# Shaping a minibinder for a Rhizobium Knr4/Smi1-like protein

The target is a Knr4/Smi1-like domain-containing protein from Rhizobium, and the sequence shown may be a single domain of it. Its site combines strand and helix residues with loops that offer both nonpolar surface and backbone groups.

Target sequence: MLGKLQHGYQLPGASLSEIEACEASLSIILREEYKTFLRISNGFNDEVGQGYLVLWSVAELAKADGYELFEFQTGQFLIGSNGGPTAYGIIGENYISIPFVFAGAWSDEVRVLGQTFDEFIEAIEAGEGS

Starting minibinder, 76 residues: MTEELRDENGDPVFVVRDELDGGEAEFEVSRDTAPRFRYDGNDYPPEHVDPPREFVRFARRVARELRAEREREAAQ

Backbone model:
């Protein structure tokens, strides 16, 4: 999982209680795969192949709802960005991208990047999330 | 305040100026909807920095207004 990310900027992992507090505060359920990532690295911010990846810490996730791209729900929320015009999120079993600025319905702007964390990272590495 | 300009390729670019959080915001909105902006004399987005939330909401409102205007014109 972290092999492709180990050369980037990472924070010390979040505790289980911090992750649970984040879930409760936002009324979301983070996938076990993503919690495993957060336990190892509480966020990420660096280049990944041809792309750039920002994954927010548990503290920063609470702030992302204010963008109002779509309503956060149990299985629908943002997790980061490309450090520019594109946000990343999770919708159901999919990792997705969506531009921060769009004129139409948000559901028309969503792009699926993968269903696993590794697939998501591979998509970013290939430049698909920019 | 909104001005219509042209980029290097001749595509329309709208420059919007307004006050945001006590500073002056200026940004360009185009067909591609990836705005470049300046806030209080500084260019944004700086690489690897998330955009301010209020600015994103404002830029999205402008983009929606511009799209709605194009659609009304096309329906004529």

Every structure and verdict on binding here comes from computation rather than experiment. Each trial mutates the parent, meaning the best design so far, and is judged against it. Residues belong to the binder unless marked as the target's.

## The binder's loop and helix

Problem: Trial 1 places H48F/A59I in the loop and helix. How does it compare with the start?

Solution: The pair is computed to be unfavorable and is dropped. In the parent, H48 grazes target N45, Y52 and G83, while A59 rests against target V101. The variant cannot be placed reliably, so its contacts offer no explanation.

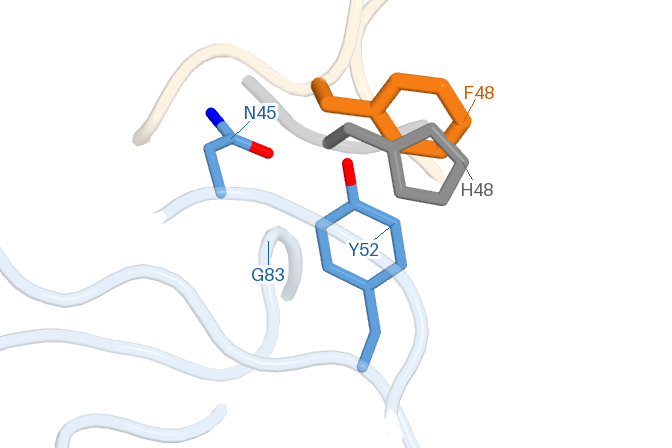
H48F beside target N45, Y52 and G83, with the old side chain gray, the new one orange and target residues blue. Only one of the repeated predictions is pictured each time, with dashes for its possible hydrogen bonds; some don't hold up in repeat predictions, and the text doesn't count them.

Problem: What does V56I/R60A, both in the helix, do in trial 2?

Solution: It is computed to be unfavorable, and the parent stays. V56 lies against target Y67 and F100, and R60 hydrogen-bonds to the backbone of target Y67, E68 and F100 while touching target F102. No dependable pose emerges, but alanine's side chain cannot make those bonds, a plausible cost.

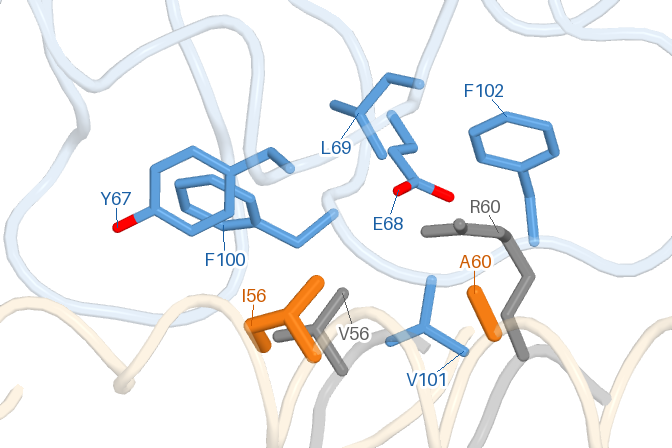
V56I/R60A with target Y67, E68, F100 and F102.

Problem: Trial 3 makes the loop more positive with E47H/H48R. What follows?

Solution: The result is computed to be favorable and becomes the parent. H47 gives up E47's faint touch on target G83. Where H48 only skimmed the surface, R48 settles against target Y52 and G83 and hydrogen-bonds to the backbone of target N82. Arginine's reach may explain the gain, though neither mutation is tested alone.

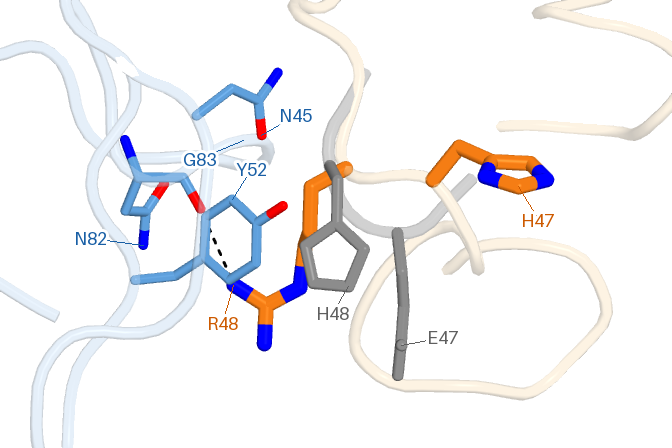
E47H/H48R near target N45, Y52, N82 and G83.

## The strands and their helix and loop neighbors

Problem: In trial 4, F27V/R67G shortens side chains in strand 3 and the helix. Does the prediction move?

Solution: The change is computed to be roughly neutral and is not kept. F27's contact with target V101 disappears, as does R67's with target A103. F37 now reaches target V101, which may compensate.

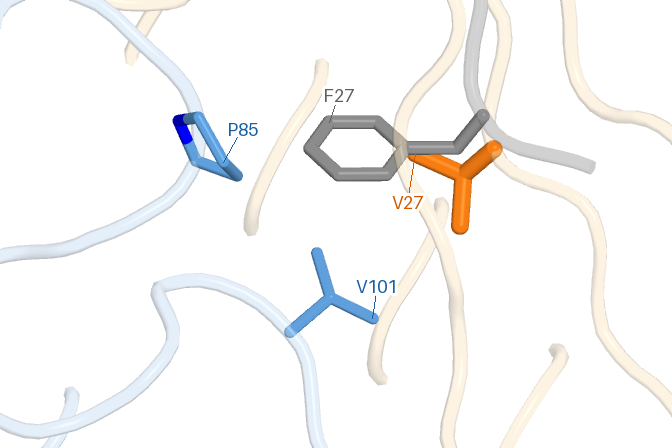
F27V with target P85 and V101.

Problem: How does the helix take R60E/R64I in trial 5?

Solution: This pair is computed to be strongly unfavorable and is discarded. R60 supplied hydrogen bonds to the target backbone, and R64 leaned on target A103. The new binding mode is uncertain, but glutamate cannot donate to backbone carbonyls, and its charge may sit poorly near target E68.

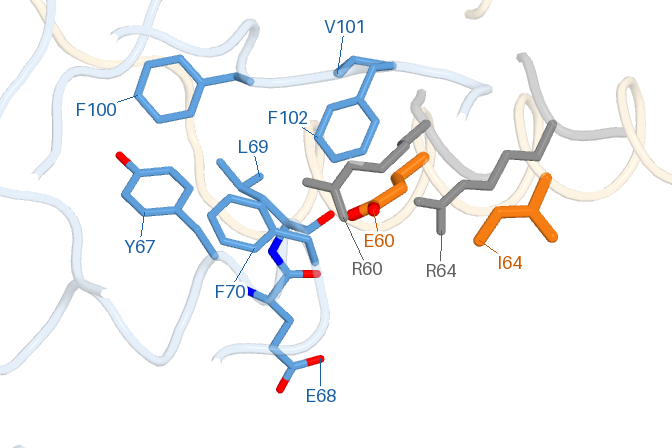
R60E/R64I among target Y67, E68, L69, F100 and F102.

Problem: Trial 6 brings D50S/R53P to the loop and the beginning of the helix. What is the effect?

Solution: It is computed to be favorable, and both mutations carry forward. Like D50, S50 hydrogen-bonds to target W56 and S81. P53 keeps R53's contacts with target G66 and Y67 but not target K63, and proline often suits a helix's first turn. Elsewhere, R60 loses its bond to target E68, while F27 reaches target P85 and R64 forms a salt bridge with target E71. The benefit may lie in this wider adjustment.

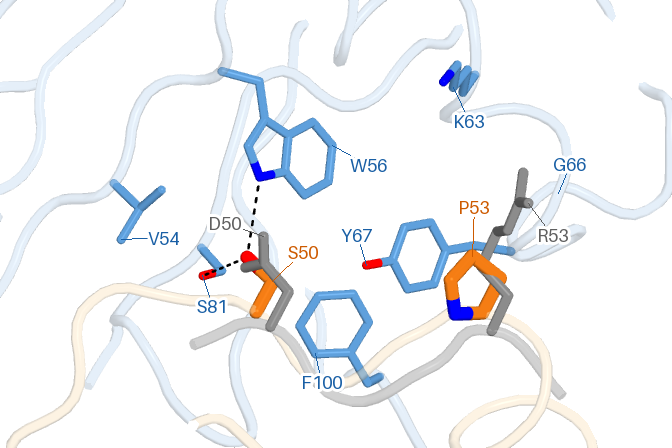
D50S/R53P alongside target W56, K63, G66, Y67 and S81.

Problem: What happens when trial 7 puts F27V/F37L into strands 3 and 4?

Solution: The outcome is computed to be strongly unfavorable, so the parent stands. V27 loses F27's hold on target P85 and V101, and L37 touches target V101 instead of target G84 and P85. F27V was tolerated in an earlier parent with F37 present, so removing both rings may be the difficulty.

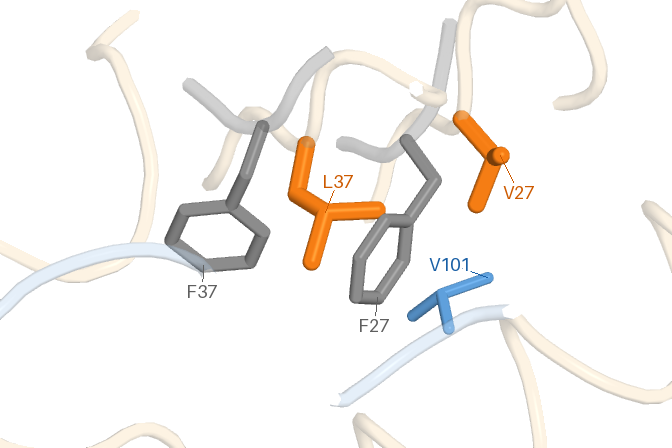
F27V/F37L near target V101, with the old binder superimposed on the new pose.

Problem: Trial 8 introduces R60P/R67K into the helix. How does it fare?

Solution: Computed to be strongly unfavorable, it is set aside. R60 bonded to the backbone of target Y67 and F100, and R67 touched target A103. The variant has no trustworthy pose, but proline cannot supply those bonds and probably distorts the helix this far in.

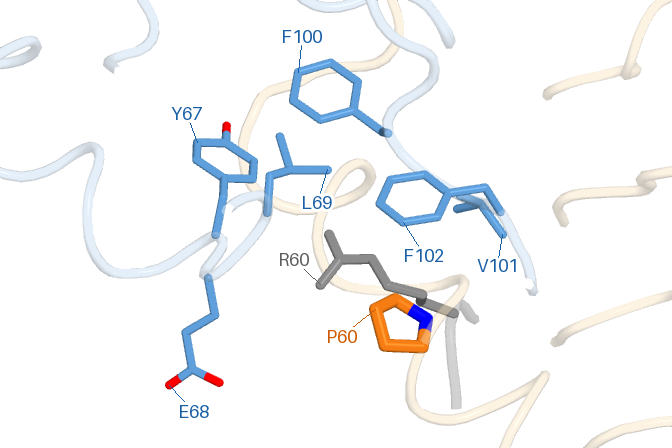
R60P overlaid on the earlier design's pose, with target Y67, F100 and F102.

Problem: What comes of P35V/F58E, in strand 4 and the helix, in trial 9?

Solution: The pair is computed to be favorable and gives the new parent. V35 meets target V101 just as P35 did, and neither F58 nor E58 steadily touches the target. The contacts leave the gain unexplained, although valine generally suits a strand better than proline.

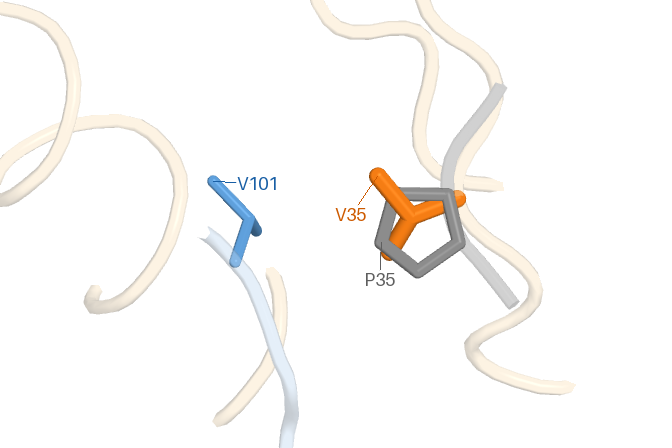
P35V next to target V101.

Problem: Trial 10 alters the loop and helix with P51A/R67E. Which way does it go?

Solution: It is computed to be strongly unfavorable and is dropped. A51 retains the backbone hydrogen bond to target Y67 but loses P51's packing against target G84 and F100. E67 still touches target A103, yet R64's salt bridge to target E71 breaks. The missing ring and the reversed charge could each contribute.

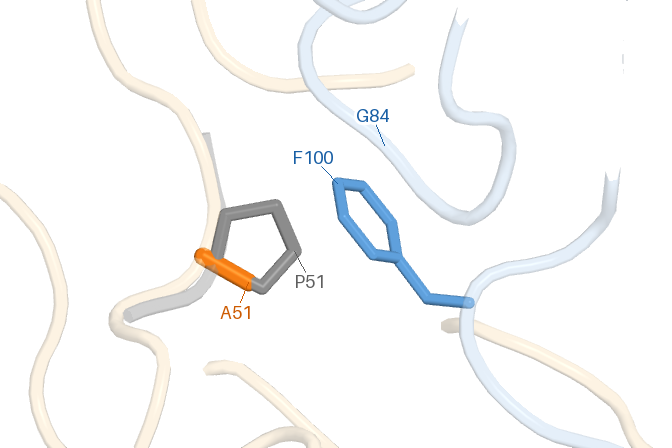
P51A with target G84 and F100.

Problem: How do strand 4 and the helix respond to F37S/R64K in trial 11?

Solution: The combination is computed to be strongly unfavorable, leaving the parent in place. S37 still meets target G84 and P85, though serine offers much less nonpolar surface. K64 preserves the bonds to the backbone of target A103 and G104 but not the salt bridge to target E71. New loop contacts with target N45 and Y52 apparently cannot compensate.

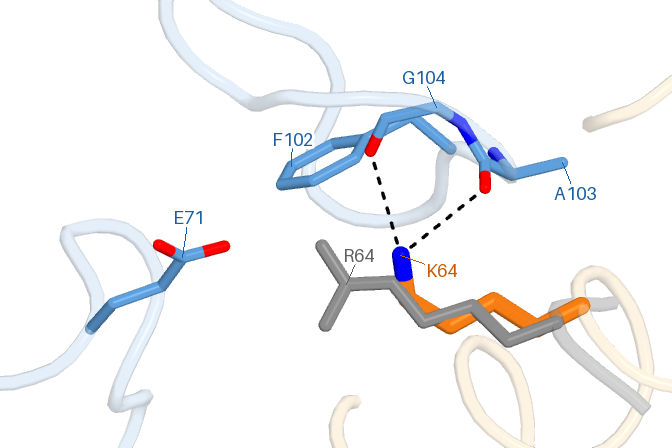
R64K beside target E71, F102, A103 and G104.

## The sheet face and the helix alongside it

Problem: Trial 12 makes T2I/F37Y in strands 1 and 4. What is the verdict?

Solution: The change is computed to be favorable, and both mutations are kept. Position 2 has no lasting target contact before or after, and Y37 covers target G84 and P85 as F37 did. A flat ring suits a glycine-proline surface, but these unchanged contacts do not explain the improvement.

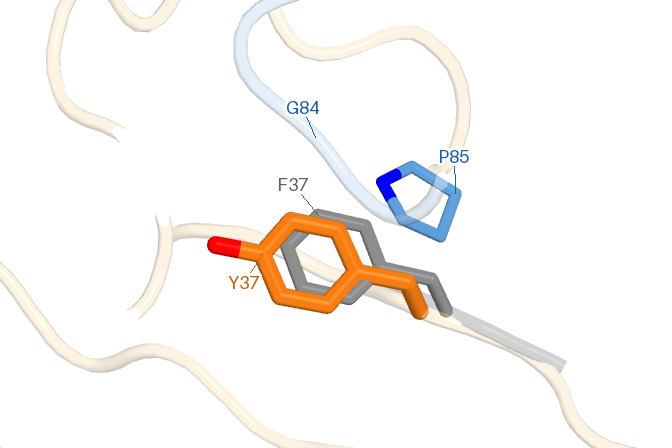
F37Y with target G84 and P85.

Problem: What does F27I/Y44A, in strand 3 and the loop, bring in trial 13?

Solution: It is computed to be strongly unfavorable and goes no further. I27 lacks F27's contacts with target P85 and V101, and T33 and A63 both leave target A103. Position 44 makes no persistent contact either way, though Y44 might support the binder's own fold.

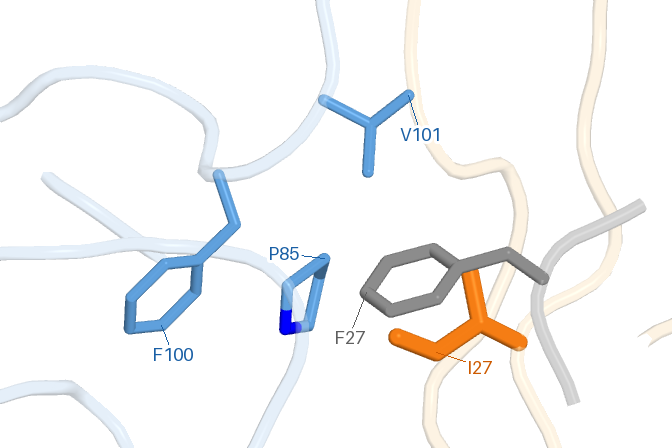
F27I near target P85, F100 and V101.

Problem: Trial 14 applies A25H/E71D to the binder's strand 3 and helix. How does it compare?

Solution: The pair is computed to be strongly unfavorable and is not adopted. Neither position steadily engages the target in either design. S50 stops packing against target W56, but the contacts do not reveal why.

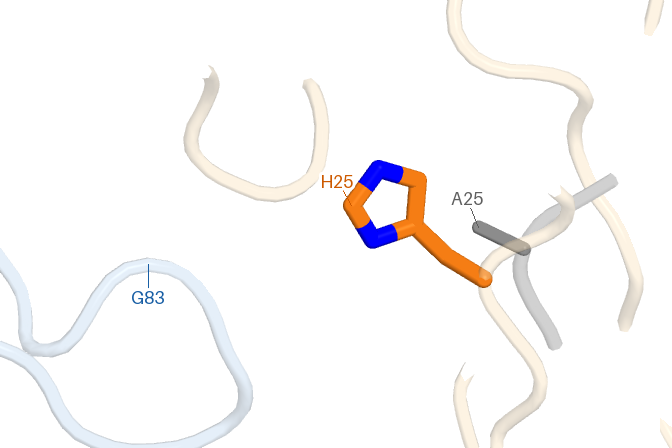
A25H shown with target G83.

Problem: In trial 15, A59L/A63G enlarges one helix residue and shrinks another. What results?

Solution: The exchange is computed to be strongly unfavorable, and the parent remains. L59 keeps A59's contact with target V101, while G63 loses A63's with target A103. F27 and T33 also lose their packing. Leucine may crowd its neighbors, and glycine may loosen the helix.

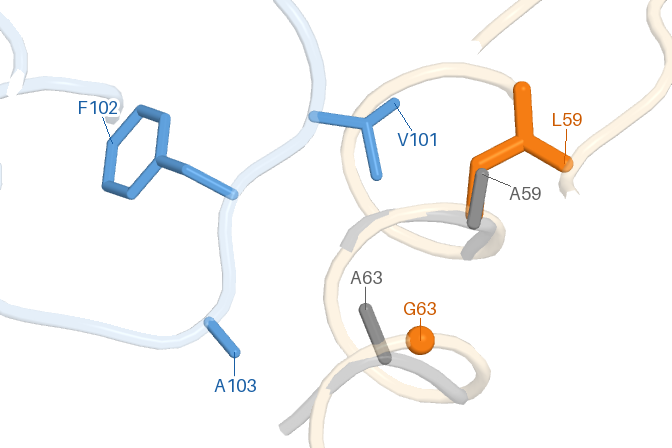
A59L/A63G beside target V101, F102 and A103.

Problem: Trial 16 changes strand 4 with V35L/Y37S. How does the design respond?

Solution: Computed to be strongly unfavorable, this pair is discarded. L35 adds target G84 and P85 to V35's contact with target V101, and S37 trades ring packing for a hydrogen bond to the backbone of target G83. The loop gains contacts too, but F27 and T33 lose theirs. The lost aromatic packing may outweigh the additions.

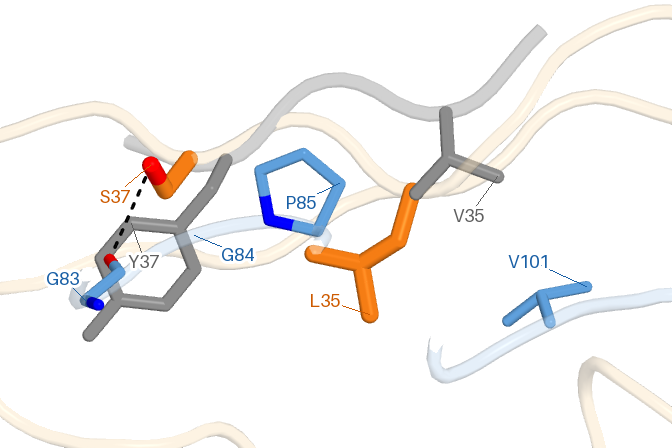
V35L/Y37S with target G83, G84, P85 and V101, the old binder superimposed on the new pose.

## The whole interface

The best design comes from trial 12 and carries T2I/P35V/F37Y/E47H/H48R/D50S/R53P/F58E. It is computed to be far more favorable than the start, and its interface is predicted with confidence.

Final sequence: MIEELRDENGDPVFVVRDELDGGEAEFEVSRDTAVRYRYDGNDYPPHRVSPPPEFVREARRVARELRAEREREAAQ

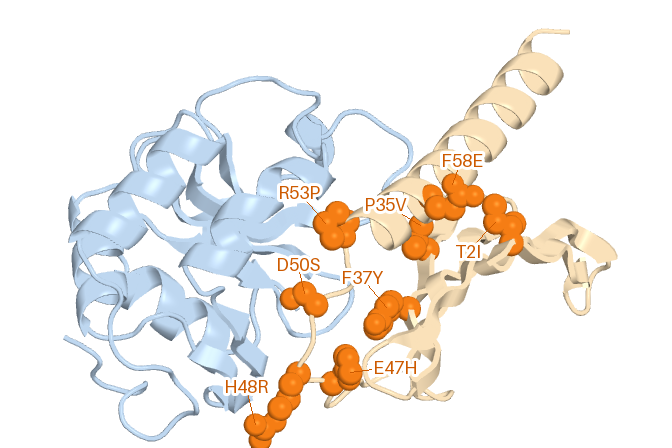
The final complex, with the target pale blue, the binder pale orange and side chains that differ from the start as orange spheres.

Because mutations come in pairs, preferences at single positions are inferences. On the helix, the predictions favor arginine at 60, bonding to the backbone of target Y67 and F100, and at 64, reaching target E71, A103 and G104. Compact V56, A59 and A63 supply the packing around them, while R67 appears less essential.

On the sheet, they favor aromatic rings at 27 and 37 and valine at 35, together covering target G84, P85 and V101. In and just after the loop, they favor R48, which ends up against target N45, a small polar S50 for target W56 and S81, and prolines at 51 and 53 beside target Y67.

The predictions argue against replacing R60 or R64, trading the sheet's rings for smaller side chains, and combining bulk at 59 with glycine at 63.